Q: The target is a DUF6916 family protein from Spartinivicinus: MLATLTHQDFNKEINTPFIIKTNKSELILELAEVKVLRKAQGENQRDQFSLLFKGDAECFLPQQIYQLNHEIMGELSLFLVPVGRDHQSDHIQEGAYLYEAVFT

The starting binder is this nanobody: QVQLQESGGGLVQAGGSLRLSCAASGSISSFFLTGWYRQAPGKEREFVAGIYNLDYTIYADSVKGRFTISRDNDTVYLQMNSLKPEDTAVYYCAAIEAEGGAAGEATEYWGQGTQVTVSS

Predicted structure:
């Protein structure tokens, strides 16, 4: 399941929504970036990579495991770490929370 | 089952340094993520620094350039320099064991925490 997913699988889904359902609402995380961290050293290992998700500017997700649902990739349990806000130079008025998931 | 024990906390003046240590009762070198978190009164626990099992280190923006995480076998360290009053918090060591990735099999181990107080 997660052990068989690769960065190429997620590259196809950049800019698509991953949904977290809570008891009162749905929270949308957009997959913003896929980054290769380390190339595989053997045939039975995948490349290690990270995903960067862009969330809402108003709703903060504390670090924990979240159940994400995606139209193509299905149900994923990901450990998300809040790593900052999206304050790219042209968006002073809006800073979405950013979250990282690492696949090892 | 792994038990984590933090040490090295205390009272320090602003600009000072502390080194936190986290000793594990078992092997944690292959764990998905080992690292440090902190919680100030009335605030959510926040990530500080971590080492993934691929030697990838990550820091919260608020501590970059001041804090350094490292690991020696099954002991994880946090060197905290140029401390500020806003670094005052209980610091927790954590180790995350994930089987076959992070798919529902992740187990989190947390220490009891060590108080860091930075006076101005």
């Amino acid at each position: 399941m997660l052990a068989t997913l690769t960065h190429q699988d997620f590259n196809k889904e950049i800019n698509t929504p991953f949904i977290i359902k809570t008891n009162k609402s749905e929270l949308i995380l957009e997959l913003a970036e896929v980054k290769v961290l380390r190339k595989a050293q053997g045939e039975n290992q995948r490349d290690q990579f990270s995903l960067l998700f862009k969330g809402d500017a108003e709703c903060f997700l504390p670090q924990q495991i979240y159940q994400l649902n995606h139209e193509i990739m299905g149900e994923l349990s990901l450990f998300l770490v809040p790593v900052g806000r999206d304050h790219q130079s042209d968006h002073i008025q809006e800073g979405a929370y950013l979250y990282e998931a690492v696949f090892t | 089952q792994v038990q984590l024990q933090e040490s090295g906390g205390g009272l320090v003046q602003a600009g000072g340094s502390l080194r936190l240590s986290c000793a594990a009762s078992g092997s944690i070198s292959s764990f998905f993520l080992t690292g440090w978190y902190r919680q100030a009164p009335g605030k959510e626990r926040e990530f500080v620094a971590g080492i993934y099992n691929l030697d990838y280190t990550i820091y919260a923006d608020s501590v970059k350039g001041r804090f350094t995480i490292s690991r020696d076998n099954d002991t994880v360290y946090l060197q905290m320099n140029s401390l500020k009053p806003e670094d005052t918090a209980v610091y927790y060591c954590a180790a995350i064991e994930a089987e076959g990735g992070a798919a529902g099999e992740a187990t989190e181990y947390w220490g009891q925490g060590t108080q860091v107080t930075v006076s101005s």

What is the site like?

A: It is mostly beta strand, with the target's hydrophobic L37, I65, F79, V81, V102 and F103 alongside its polar Q48, Q63, S77 and T104. Numbering runs sequentially along each chain, not by an antibody scheme. All structures and binding changes here are computed predictions rather than observations.

Q: The first round mutates the binder's Y to S at position 56 and A to E at position 103. What happens?

A: The pair is predicted to impair binding and is dropped. These positions lie in the binding loops CDR2 and CDR3, but neither design can be placed reliably on the target, so the cause is unclear.

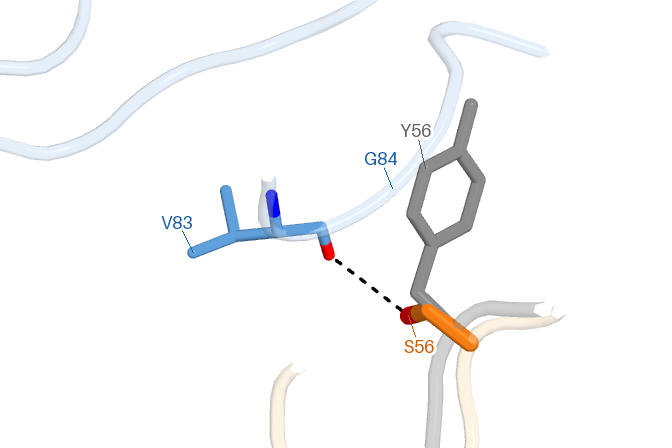
Y to S at position 56 near target V83 and G84, with the old binder laid onto the new pose, the old side chain gray, the new one orange and target residues blue. These views use one predicted model apiece and draw its polar contacts as dashes; a bond that most other predictions lack is treated as absent in the text.

Q: What about Y to F at position 52, in CDR2?

A: Predicted binding is essentially unchanged. The pose is uncertain with or without the hydroxyl, and the starting design remains the parent, the best so far.

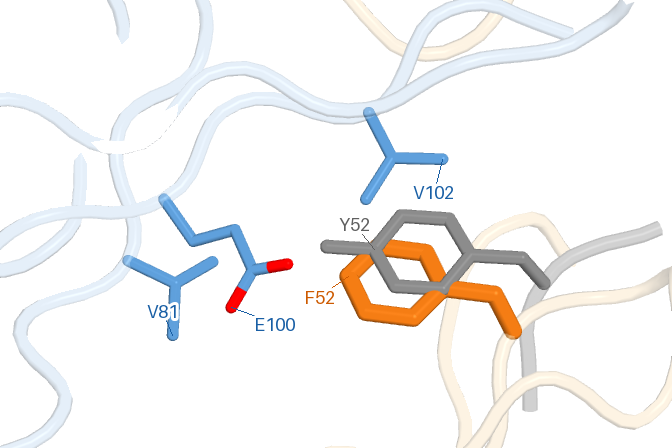
Y to F at position 52, with target V81, E100 and V102.

Q: And G to A at position 101, in CDR3?

A: The modelled interface improves, and this becomes the parent. A credible pose emerges, with the alanine's backbone hydrogen bonded to the backbones of target F79 and V102, and the residue nestled against target A101, V102 and F103. Alanine is less flexible than glycine, so it may steady the loop while filling a small space.

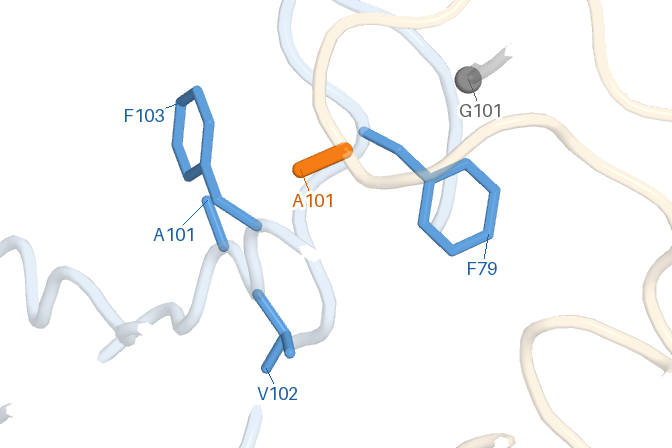
G to A at position 101, with the old binder laid onto the new pose beside target F79, A101, V102 and F103.

Q: Next come A to L at position 102 and A to V at position 103. How do they fare?

A: They are predicted to weaken binding sharply and are discarded. In the parent's CDR3, A102 rests against target L2 and F103, while A103 grazes target I65. The mutant has no dependable pose, perhaps because one or both larger side chains crowd the loop.

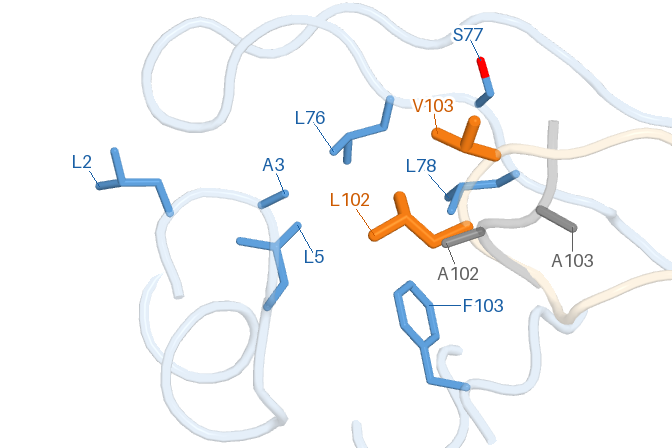
A to L at position 102 and A to V at position 103, near target L2, S77 and F103.

Q: What does Y to F at position 52 do in this parent?

A: It makes little predicted difference and is not kept. Either ring lies against target V102, suggesting the hydroxyl is dispensable, though binder Y56 loses contact with target E100.

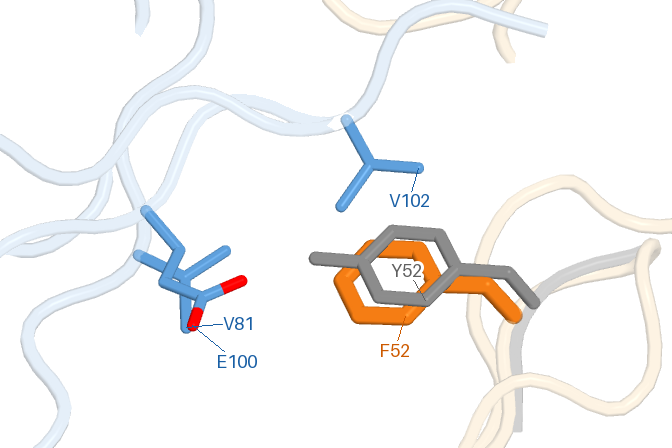
Y to F at position 52, beside target V81, E100 and V102.

Q: How about A to K at position 103 with E to L at position 108?

A: The modelled interface deteriorates badly, so the parent stays. These CDR3 residues only skim the target, A103 at I65 and E108 at Q63 and F79. Such light contacts do not explain why the mutant's pose becomes uncertain.

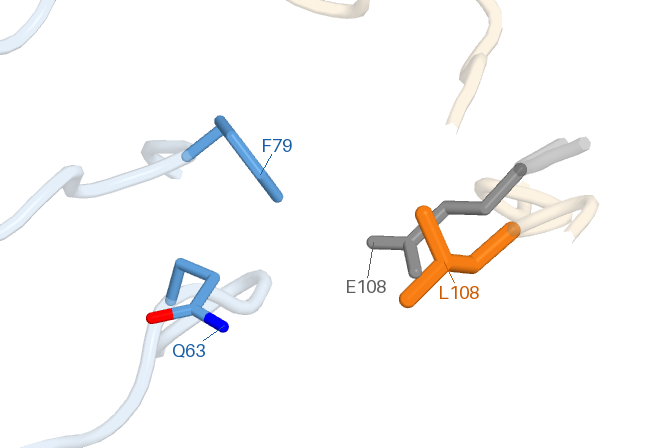
E to L at position 108, with target Q63 and F79.

Q: And Y to V at position 52?

A: This mutant is predicted to bind far more weakly and is set aside. Tyrosine leans on target V102, whereas valine leaves no reliable pose. Since phenylalanine is tolerated, the position probably needs a ring's reach and broad face.

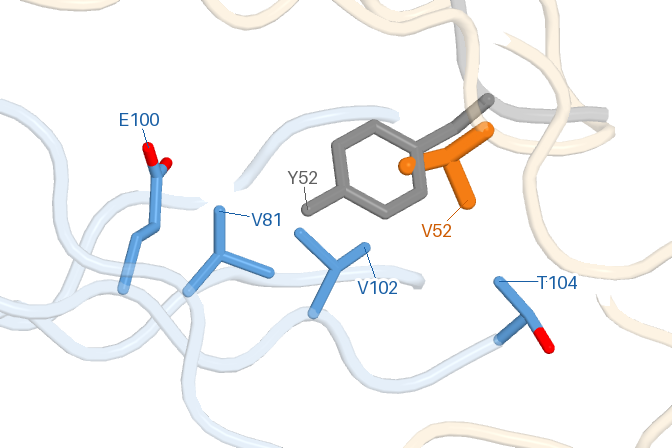
Y to V at position 52, near target V81, V102 and T104.

Q: What follows from L to N at position 33, in CDR1, plus A to F at position 101?

A: Together they are predicted to diminish binding greatly, and neither is kept. Binder L33 brushes target Q63, F79 and V81, and binder A101 sits close against the target backbone, but the mutant has no settled pose. A ring may not fit at 101, although the polar asparagine could also contribute.

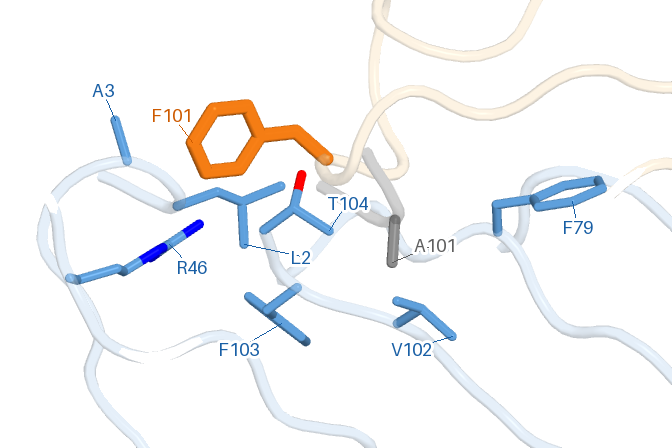
A to F at position 101, among target F79, V102, F103 and T104.

Q: What about L to N at position 54, in CDR2?

A: Predicted binding holds level, and leucine stays. It touches target L37, Q48 and T104, with a backbone hydrogen bond to target R38. Asparagine gives up L37 and R38 but hydrogen bonds to Q48. Elsewhere, binder N53 and I58 gain contacts while F32 and Y56 lose some, so the changes may cancel.

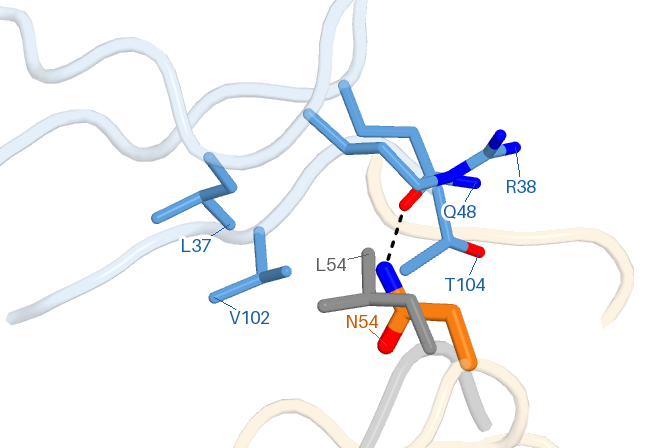
L to N at position 54, with target L37, R38, Q48 and T104.

Q: And A to I at position 106, in CDR3?

A: The modelled interface is about as good as before, so the parent stands. Alanine contacts target F79, and isoleucine also reaches target I65, without evident benefit.

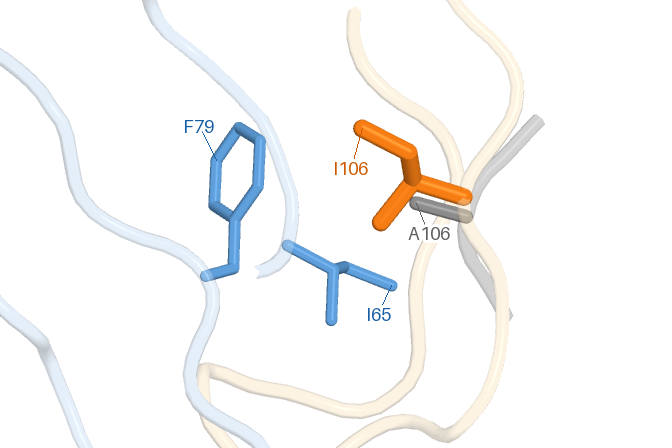
A to I at position 106, beside target I65 and F79.

Q: The next round pairs D to V at position 55 with A to V at position 101. What is the result?

A: It is predicted to impair binding severely and is rejected. The pose is no longer trustworthy. Binder D55, in CDR2, has no stable target contact, so crowding by a branched side chain at 101 seems the likelier cause, though neither mutation is tested alone.

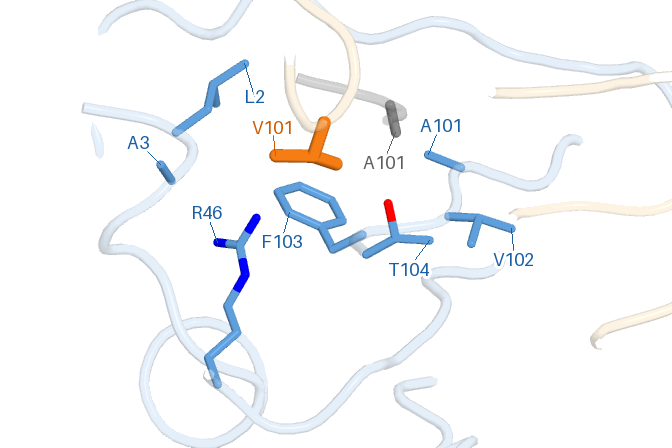
A to V at position 101, near target A101, V102 and F103.

Q: What does L to I at position 54 do?

A: It is predicted to strengthen binding and is carried forward. Isoleucine keeps leucine's contacts with target L37, Q48 and T104 and the backbone hydrogen bond to target R38. Its shape may fit better, but the contacts show no reason for the gain.

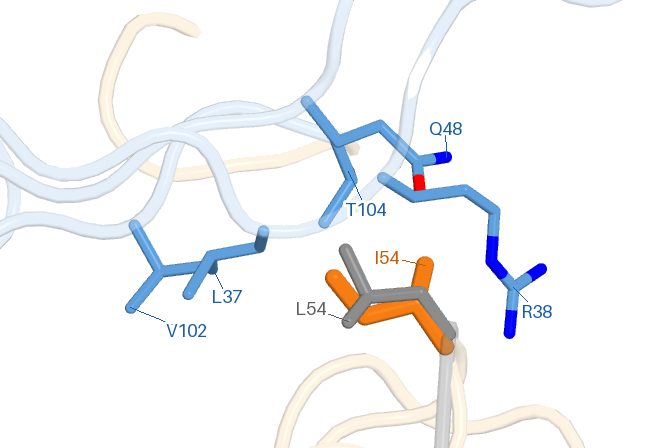
L to I at position 54, with target L37, R38, Q48 and T104.

Q: And F to Y at position 32, in CDR1, with I to N at position 54?

A: This design is predicted to bind more tightly and becomes the parent. Binder Y32 stays against target F79, exchanging contacts with target V102 and T104 for a hydrogen bond to the V102 backbone. Binder N54 again trades target L37 and R38 for a hydrogen bond to Q48.

Binder Y52 and N53 now engage target T104, and binder I58 meets target V81. Meanwhile, binder A101 loses its bond to target V102, and binder A102 eases off target F103. Asparagine brings no gain in the earlier round, which points tentatively to the tyrosine.

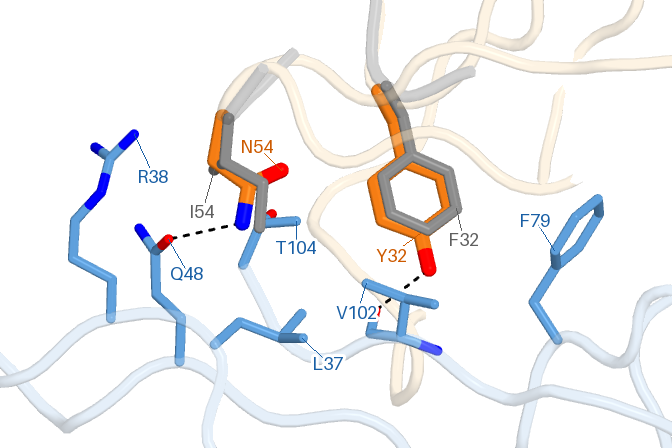
F to Y at position 32 and I to N at position 54, with target Q48, F79, V102 and T104.

Q: What about L to Y at position 33?

A: The modelled interface deteriorates markedly, so leucine remains. Where leucine only skims target Q63, F79 and V81, tyrosine presses against them and hydrogen bonds to Q63. However, binder D61 loses its backbone bond to target V83, and binder Y52 and A106 lose target T104 and F79, respectively. The larger ring may gain local contact by displacing the rest of the binder.

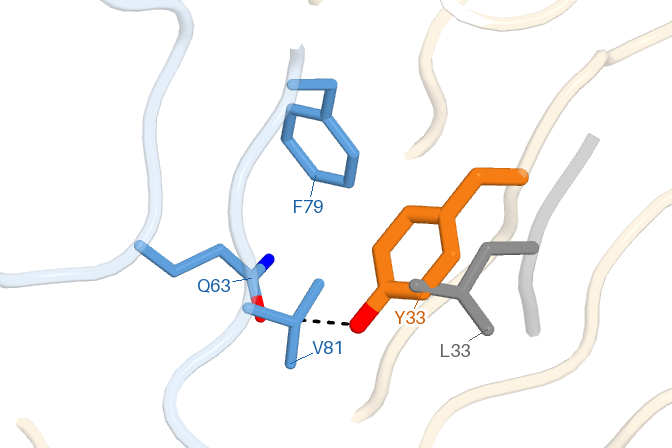
L to Y at position 33, beside target Q63, F79 and V81.

Q: How do Y to F at position 52 and G to I at position 104 fare together?

A: They are predicted to boost binding, and both are kept. Binder F52 retains target V102 and T104. In CDR3, I104 brushes target I65 and S77 where glycine grazes only I65, and binder A106 loses its I65 contact. Phenylalanine alone is neutral in earlier parents, so isoleucine may help by shaping the loop, but these contacts do not settle it.

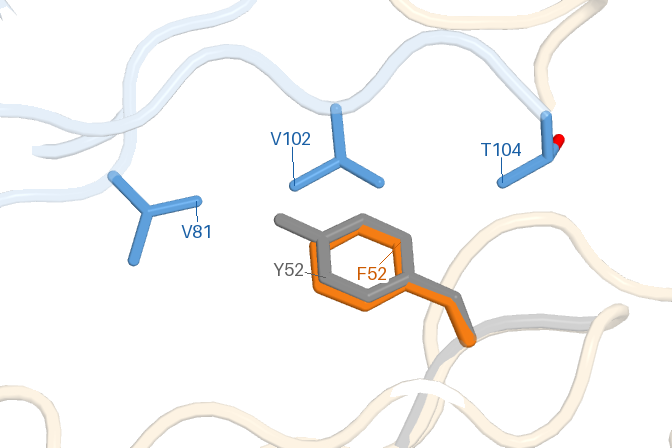
Y to F at position 52, with target V81, V102 and T104.

Q: And Y to F at position 32?

A: This reversal is predicted to weaken binding, so tyrosine stays. The ring still meets target F79, but its hydrogen bond to the target V102 backbone disappears, and binder F52 loses target T104. Renewed contacts from binder A101 and A106 do not compensate, supporting a role for the hydroxyl.

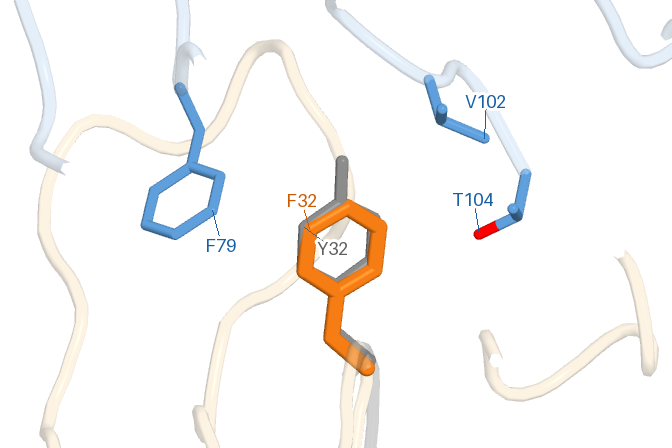
Y to F at position 32, near target F79, V102 and T104.

Q: What does A to M at position 103 do?

A: It is predicted to diminish binding and is dropped. Alanine lightly touches target I65 and S77. Methionine lies against target I65 and F79, while binder A106 loses F79, so the long side chain may displace its neighbor.

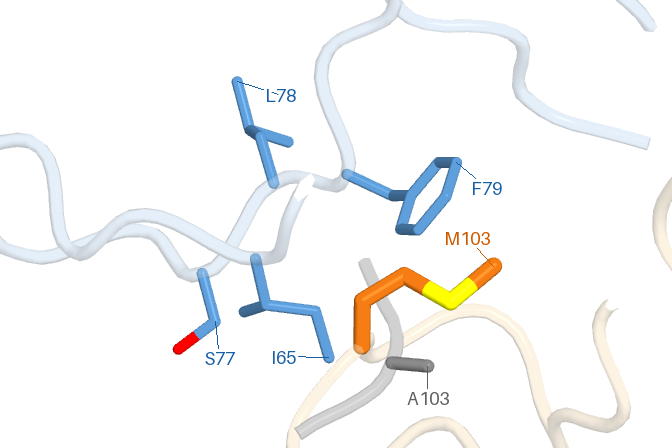
A to M at position 103, with target I65, S77, L78 and F79.

Q: What about A to I at position 106 in this parent?

A: Predicted binding hardly moves, and alanine stays. Isoleucine again adds target I65 to F79. Hydrogen bonds also appear from binder D61 to target H87 and binder A101 to target V102, so the contacts leave the flat result unexplained.

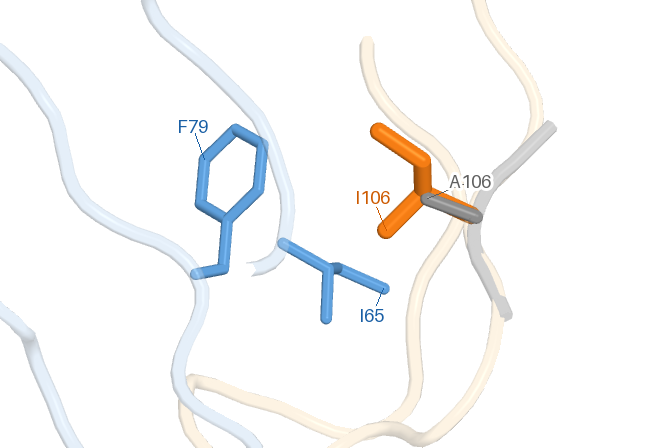
A to I at position 106, near target I65 and F79.

Q: And G to N at position 100 with A to D at position 102?

A: The modelled interface improves, and both CDR3 mutations are kept. Glycine merely grazes target F79, whereas asparagine rests on target F103 and hydrogen bonds to the target T104 backbone. Aspartate also settles against F103, replacing alanine's faint contacts with target S77 and F103. Either or both may secure the loop.

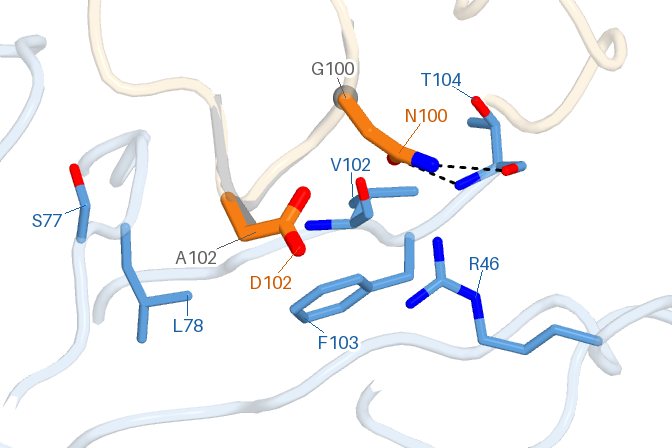
G to N at position 100 and A to D at position 102, near target R46, S77, F103 and T104.

Q: Which design is best overall?

A: That last one, which has a well-defined pose and is predicted to bind far more tightly than the start. It carries Y32, F52, N54, N100, A101, D102 and I104: QVQLQESGGGLVQAGGSLRLSCAASGSISSFYLTGWYRQAPGKEREFVAGIFNNDYTIYADSVKGRFTISRDNDTVYLQMNSLKPEDTAVYYCAAIEAENADAIEATEYWGQGTQVTVSS

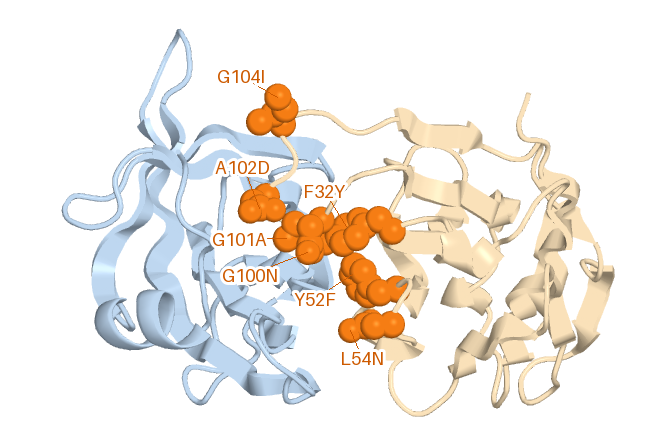
The whole final complex, with the target pale blue, the binder pale orange and side chains that differ from the start as orange spheres.

Q: So what does this target want from a binder?

A: The predictions favor a close fit over its hydrophobic strands, secured by hydrogen bonds. Alanine suits binder position 101, against the backbone of target F79. Tyrosine at 32 covers F79 and bonds to the target V102 backbone, while an aromatic ring at 52 lies over V102. Position 54 accepts leucine, isoleucine or asparagine beside target Q48, with isoleucine ahead as a lone mutation. Binder N100 and D102 are favored as a pair beside target F103. The framework also takes part, with Y37 bonding to target Q63, F47 covering target V81 and V83, and D61 pairing with the V83 backbone.

The predictions argue against losing the ring at 52 or the hydroxyl at 32, and against tyrosine at 33 or methionine at 103. Every design that goes larger than alanine at 101 or 103 fares worse, though most carry another mutation too. Extra local contact is no assurance of tighter predicted binding, especially when it costs contacts elsewhere.